The surface this binder covers is a stretch of beta strands and adjoining loops on a DUF1508 domain-containing protein from Neisseriaceae. The binder is a helical miniprotein of 71 residues. All the structures and binding effects described here came from prediction, and none was measured in a lab.

Target sequence: MSGKFEISASSNGKFLFNLKARNGQVILTSQLFDSLHHAVEAAQALQQDNKLADRIHRKVSTAGEPYFSIHGDGDKVIARSQMYSSNTAMEKGIDSVLEHAPQALLVDTTAE

Starting binder: QRVDRMTAAEFLRYLRSRGGLSLEELLRRFRAFLRRNFGMDDDLFEMAEGMSPEDQIDQHLVWARQAERRR

In silico complex, binder last:
Amino acid sequence: MSGKFEISASSNGKFLFNLKARNGQVILTSQLFDSLHHAVEAAQALQQDNKLADRIHRKVSTAGEPYFSIHGDGDKVIARSQMYSSNTAMEKGIDSVLEHAPQALLVDTTAE
Amino acid sequence: QRVDRMTAAEFLRYLRSRGGLSLEELLRRFRAFLRRNFGMDDDLFEMAEGMSPEDQIDQHLVWARQAERRR
């Protein structure tokens, strides 16, 4: 069973994706996009990027919690992970992105 | 102590209903609420950097709703 890139609409009618693991845990939440097409394109780009690991930037919040972000063109943050309790947990989250993204199903929930 | 205060969406509606606030001031107040109630840090600023004030508010709301669901 694979994970999902789940496409949602925001309150202002913008679009985003969440990458969910097989167990339903949200691993990444994207920036907002102006259209469904752009959100789908962005999710597919992550799915198809054979150097996705190179776009991952490890960070520490002001509260000291590790997390990571995915950077796109111009080193702009396009998606962000949850906060983790440790670097070890964060590294497992990174592994989960690399495992799930290539085969994740795109699921459009915006029809609702 | 008032543990079950407004959700992020309710607070945003409250701010918008007051009238007279610029989008920049609305954003500033919304962030203060999120810091107090969700422990918001500078990673949200990085994700939303370069977005319009309206889009920054929208992005912050997405994160707040996610945090509320995990409870």

The starting binder had no reliably modelled position on the target. It served as the initial working design, and each mutant was built on, and compared with, the working design of the moment.

The first mutant, p.Glu54Arg/p.Asp55Ser, was predicted to bind worse. It removed two negative charges from the binder's helix 4 and added a positive one. Neither version could be placed with confidence, so there were no contacts to explain the result, and both edits were dropped.

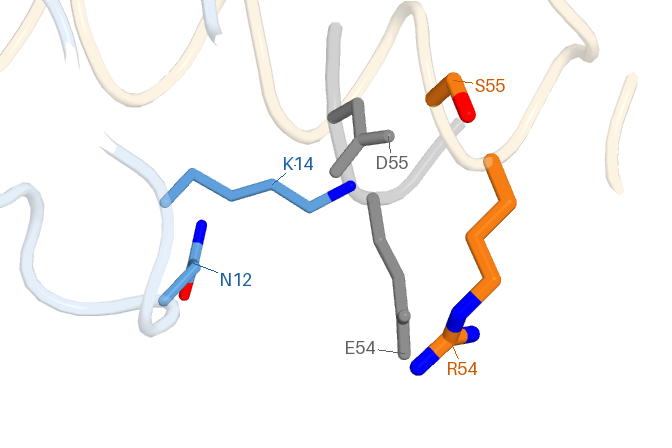
The p.Glu54Arg/p.Asp55Ser edits with target Asn12 and Lys14, showing old side chains in gray, new ones in orange and target residues in blue. These views use one predicted model apiece and draw its polar contacts as dashes; the description keeps to bonds found in a majority of the models.

With p.Trp63Tyr, also in helix 4, the modelled interaction got stronger. A credible pose emerged, in which the tyrosine hydrogen-bonded to the backbone of target Thr29 and lay against Thr29 and Arg80. An aromatic ring with a hydrogen-bond donor plausibly suits this exposed stretch of strand, though that doesn't explain why tryptophan, which offers both, had not settled there. This became the working design.

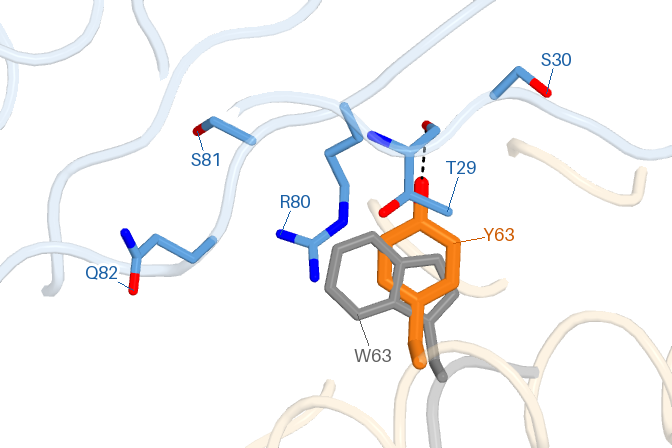
The p.Trp63Tyr edit with target Thr29, Ser30 and Arg80.

Next, p.Met51Leu/p.Asp55Trp gave a predicted loss and was discarded. Binder Met51, in a loop, had rested on target Leu32, while Asp55 had a hydrogen bond to target Asn12 and a salt bridge to Lys14. The mutant had no dependable pose. Trading that charge pair for a bulky ring is a likely cause, but the leucine may have contributed.

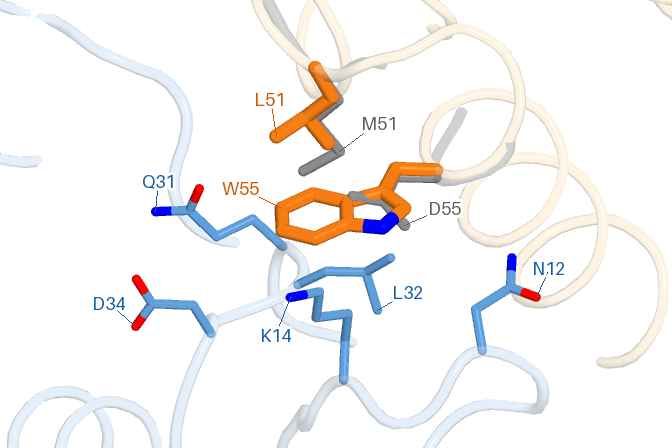
The p.Met51Leu/p.Asp55Trp edits with target Asn12, Lys14 and Leu32.

The edit p.Gln66Glu left predicted binding about level. In helix 4, the glutamine had hydrogen-bonded to target Asn18 and Thr29, and the glutamate kept only the Asn18 bond. Meanwhile binder Tyr63 gained a bond to the backbone of target Ser30, perhaps offsetting the loss. Gln66 stayed.

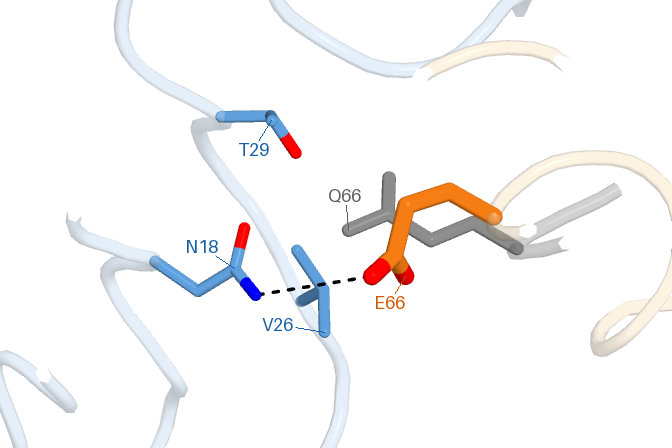
The p.Gln66Glu edit with target Asn18, Val26 and Thr29.

For p.Arg70Asn, in the binder's C-terminal loop, the prediction was essentially unchanged. Arginine had leaned on target Gln82, whereas asparagine hydrogen-bonded to it, and binder Gln66 lost its bond to target Asn18. It looked like an even exchange, and the working design kept its arginine.

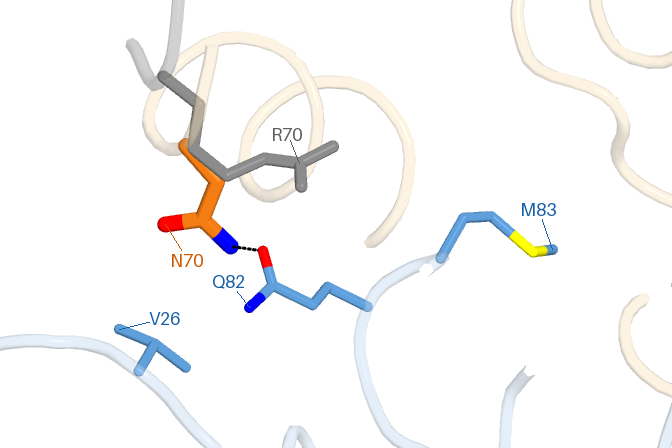
The p.Arg70Asn edit with target Val26, Gln82 and Met83.

Lengthening an acidic side chain in helix 4, p.Asp58Glu, was expected to help. Aspartate had hydrogen-bonded to target Ser10 and the backbone of Ser11 and Asn12. Glutamate bonded to both the side chain and backbone of Ser11, and added packing on Ser10 and Ser11 to that on Asn12 and Leu32. Elsewhere, binder Asp43 met target Val77, and binder Tyr63 bonded to the backbone of target Arg80. The extra reach may have improved the fit in this pose, and the edit was carried forward.

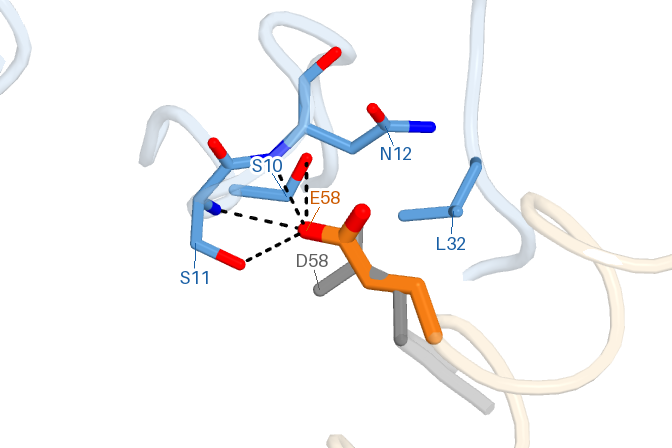
The p.Asp58Glu edit with target Ser10, Ser11, Asn12 and Leu32.

The mutant p.Met47Leu/p.Gln66Arg was predicted to bind far worse. Binder Met47, in helix 3, had spread across target Gln31 and the strand from Val77 to Arg80, while Gln66 only grazed target Asn18, Val26 and Thr29. No trustworthy pose remained. Branched leucine may not follow the surface as methionine does, or arginine may be unwelcome, and the pair was rejected without separating those possibilities.

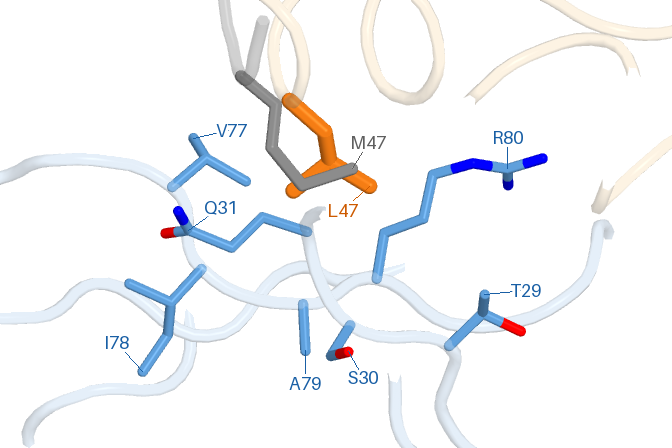
The p.Met47Leu edit with target Gln31, Val77, Ile78, Ala79 and Arg80.

Combining p.Leu44Glu/p.Tyr63Trp produced a predicted gain. In helix 3, Leu44 had simply packed against target Arg80. Glutamate formed salt bridges with target Lys59 and Arg80, hydrogen-bonded to Tyr67, and packed on Tyr67 and Val77, a natural match for a basic patch. The restored tryptophan bonded to the backbone of target Thr29 and Ser30 and covered more than tyrosine had, extending to Gln31, Val77 and Ala79.

The pose shifted too. The backbones of binder Arg35 and Gly39 gained hydrogen bonds to target Thr62 and Tyr67 respectively, while binder Asp41 and Asp43 let go of that tyrosine. The credit could not be divided between the edits, and both entered the working design.

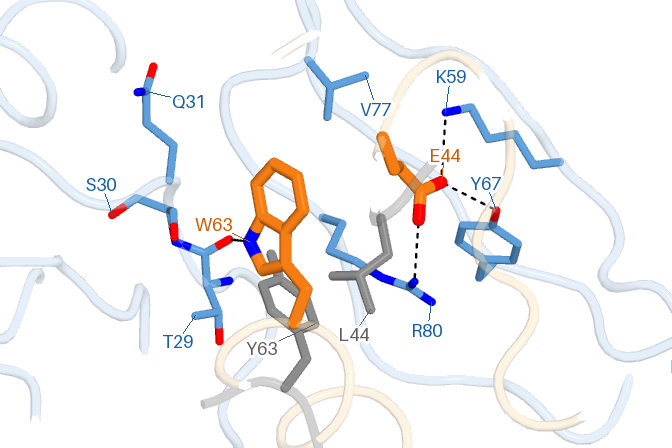
The p.Leu44Glu/p.Tyr63Trp edits with target Thr29, Ser30, Lys59, Tyr67 and Arg80.

Under p.Glu58Met/p.Val62Asn, the modelled interaction became much weaker. Binder Glu58 had been bonded to target Ser11, and binder Val62, a turn further along helix 4, had sat against target Leu16. The edits put a nonpolar group by the polar loop and a polar group by the leucine, and either mismatch could explain why the pose became uncertain. Neither was kept.

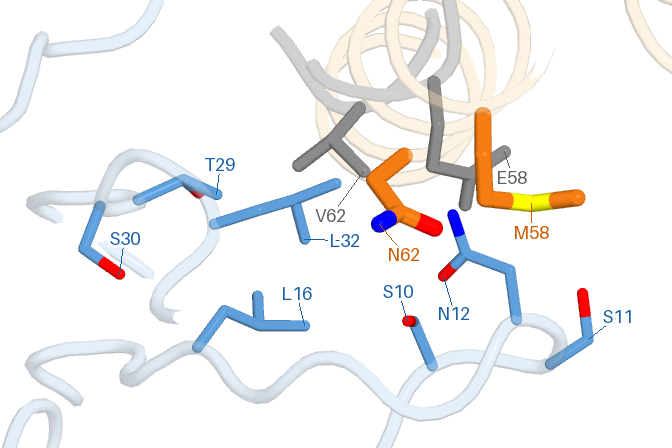
The p.Glu58Met/p.Val62Asn edits with target Ser11, Asn12, Leu16 and Leu32.

On its own, p.Trp63Ile was expected to hurt. Isoleucine still touched target Thr29 and Arg80, but it lacked the ring's breadth and had no side-chain donor for the target backbone. The binder shifted, losing the bonds from its Arg35 and Gly39 and picking up some packing elsewhere. Hydrophobic bulk alone seemed insufficient, so Trp63 remained.

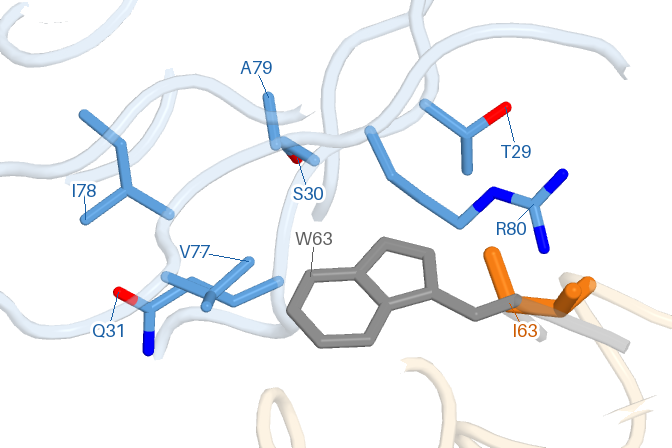
The p.Trp63Ile edit with target Thr29, Ser30, Gln31 and Arg80.

A large predicted loss followed p.Phe38Leu/p.Glu44His. Binder Phe38, in helix 2, had only brushed target Arg80 and Met83, whereas Glu44 had bridged target Lys59 and Arg80. Histidine cannot supply that negative charge, which may be why the mutant lacked a convincing pose, though Phe38 could also have supported the binder's own fold. The pair was set aside.

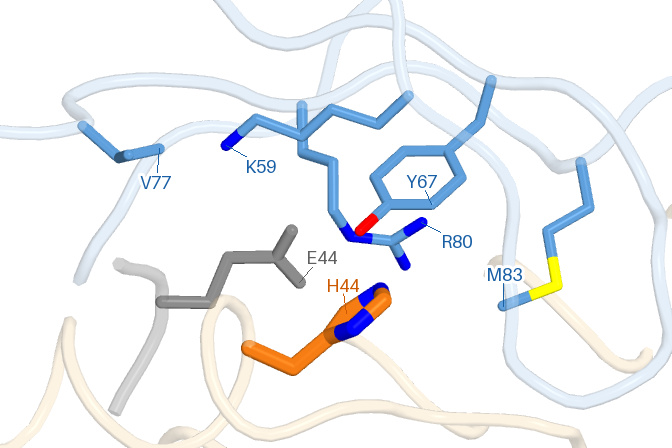
The p.Glu44His edit with target Lys59, Tyr67 and Arg80.

The reversion p.Glu58Asp made little difference to predicted binding. Aspartate hydrogen-bonded to target Asn12 in place of Ser11 and gave up the packing on Asn12 and Leu32. Glutamate's earlier advantage therefore seemed to depend on context, with either acid able to serve the loop here. The working design retained Glu58.

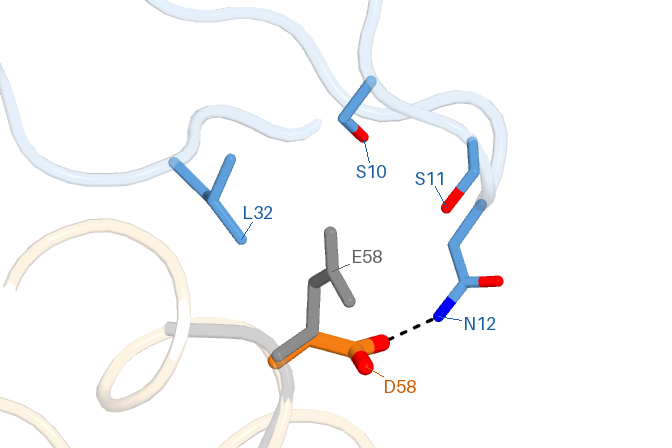
The p.Glu58Asp edit with target Ser10, Ser11, Asn12 and Leu32.

With p.Met47Phe, the binder was predicted to bind much worse. Methionine had packed against target Gln31 and Lys76, but the ring made only glancing contact with those and Val77. A rigid aromatic apparently could not settle where the flexible chain had, and it was not adopted.

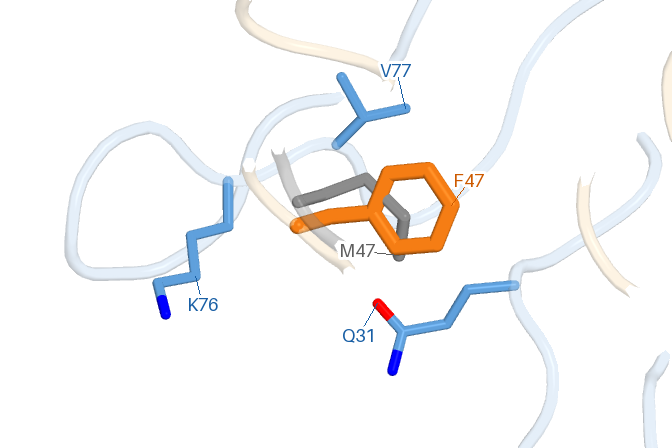
The p.Met47Phe edit with target Gln31, Lys76 and Val77.

At the same position, p.Met47Glu was expected to hurt badly. Glutamate hydrogen-bonded to target Gln31 and the backbone of Val77, and some contacts appeared along helix 4. However, binder Glu44 lost its salt bridge to target Lys59 and its packing on Tyr67, and binder Trp63 left target Ala79. The new bonds probably did not repay that disruption or the cost of partly burying a charge. Met47 stayed.

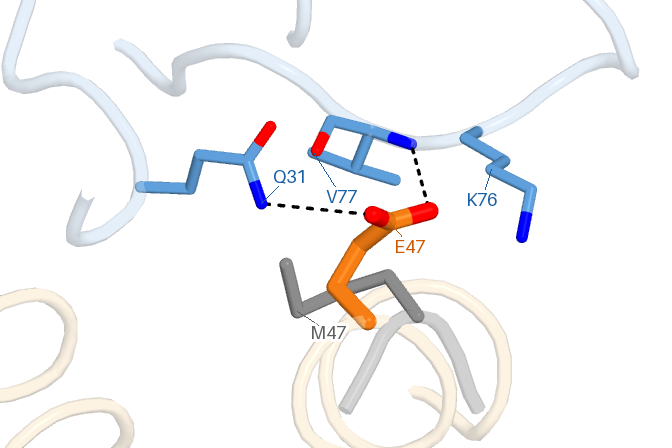
The p.Met47Glu edit with target Gln31, Lys76 and Val77.

The modelled interaction weakened sharply with p.Glu44Gln/p.Gln66Leu. One edit neutralized the partner of target Lys59 and Arg80. The other removed the amide with which binder Gln66, lying along target Ser81 and Gln82, had bonded to target Thr29. The complex could no longer be modelled confidently, either edit might have been responsible, and both were abandoned.

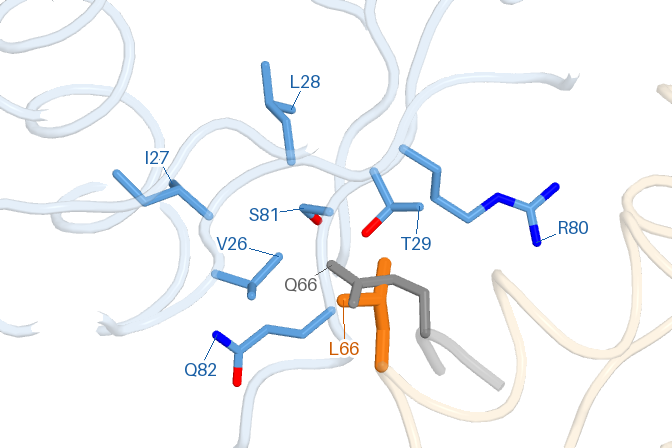
The p.Gln66Leu edit with target Thr29, Ser81 and Gln82.

Pairing p.Glu58Asp/p.Ala67Glu brought a steep predicted loss. Binder Ala67, in helix 4, had been tucked against target Met83, and the mutant had no reliable pose. Since Asp58 alone had been about neutral in this same background, suspicion fell on Glu67, a larger, charged group beside a nonpolar side chain. The working design was unchanged.

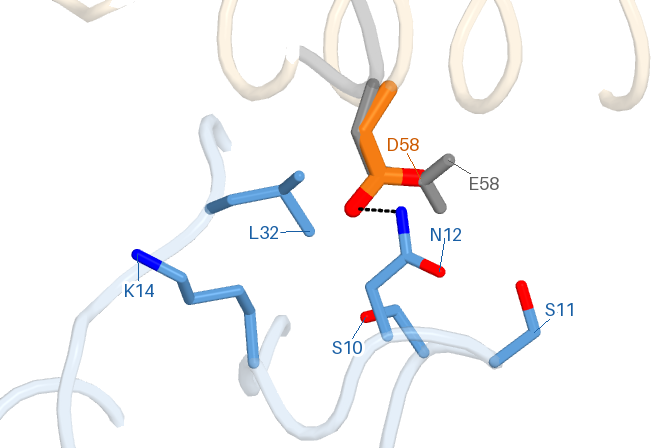
The p.Glu58Asp edit with target Ser11, Asn12 and Leu32.

The single edit p.Glu44Met was predicted to bind far worse and was dropped. Methionine has similar reach but cannot form the salt bridges to target Lys59 and Arg80, and no secure pose was found. Leucine had been tolerated here alongside binder Tyr63, so the dependence on an acid probably belonged to the shifted arrangement with Trp63.

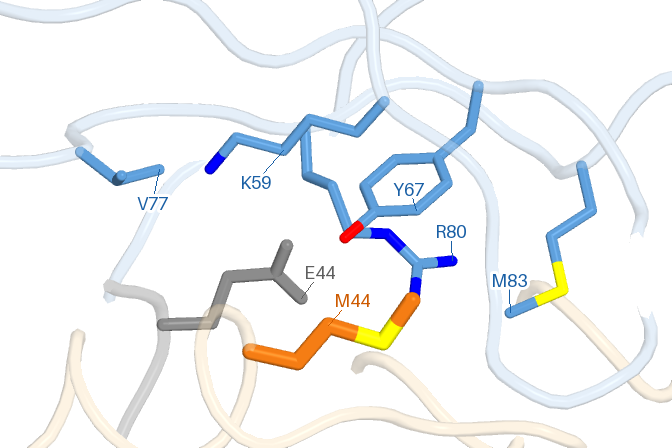
The p.Glu44Met edit with target Lys59, Tyr67, Val77 and Arg80.

For p.Asp43Glu/p.Arg70Asn, the modelled interaction got stronger. In helix 3, Glu43 preserved aspartate's salt bridge to target Lys59, although it came near the like-charged target Asp75. Asn70 hydrogen-bonded to target Gln82, and binder Arg71 took over Arg70's salt bridge to target Glu65. That handover may have added a bond without sacrificing a charge pair. Asn70 had been neutral in an earlier background and Glu43 was never tried alone, so neither could claim the gain. Both were kept.

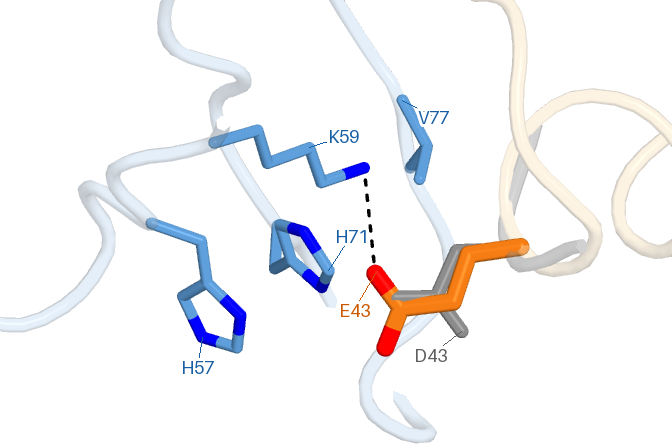
The p.Asp43Glu edit with target His57, Lys59, His71 and Val77.

That mutant was the best design overall. It differed from the start by p.Asp43Glu/p.Leu44Glu/p.Asp58Glu/p.Arg70Asn, had a confidently modelled interface, and was predicted to bind far better.

Final binder: QRVDRMTAAEFLRYLRSRGGLSLEELLRRFRAFLRRNFGMDDEEFEMAEGMSPEDQIEQHLVWARQAERNR

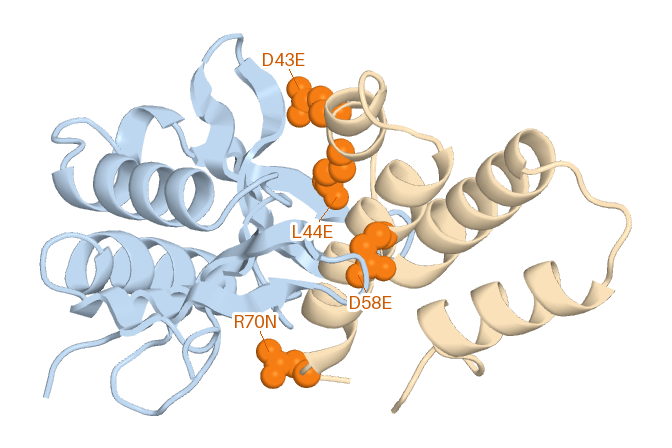
The whole final complex, with the target in pale blue, the binder in pale orange and side chains that differ from the start as orange spheres.

For this target, the predictions favor a binder anchored by three positions. Position 44 wants glutamate to reach target Lys59, Arg80 and Tyr67, with binder Asp41 and Glu43 also pairing with Lys59. Position 47 wants flexible, uncharged methionine against target Gln31 and Lys76. Position 63 wants an aromatic hydrogen-bond donor, tryptophan in the final arrangement, to cover the strands and engage the backbone at target Thr29 and Ser30.

Around those anchors, the models favor acids at binder positions 55 and 58 for the target's Ser10 to Lys14 segment, and small nonpolar side chains at 62 and 67 for target Leu16 and Met83, although the evidence for 55, 62 and 67 came only from paired edits. Polar side chains at binder 66 and 70 suit target Thr29 and Gln82, and both positions tolerated some variation. The changes predicted to be most worth avoiding are removing the acid at 44, putting a ring or a negative charge at 47, replacing the aromatic at 63 with an aliphatic side chain and, less certainly, crowding target Met83 with a charge at 67.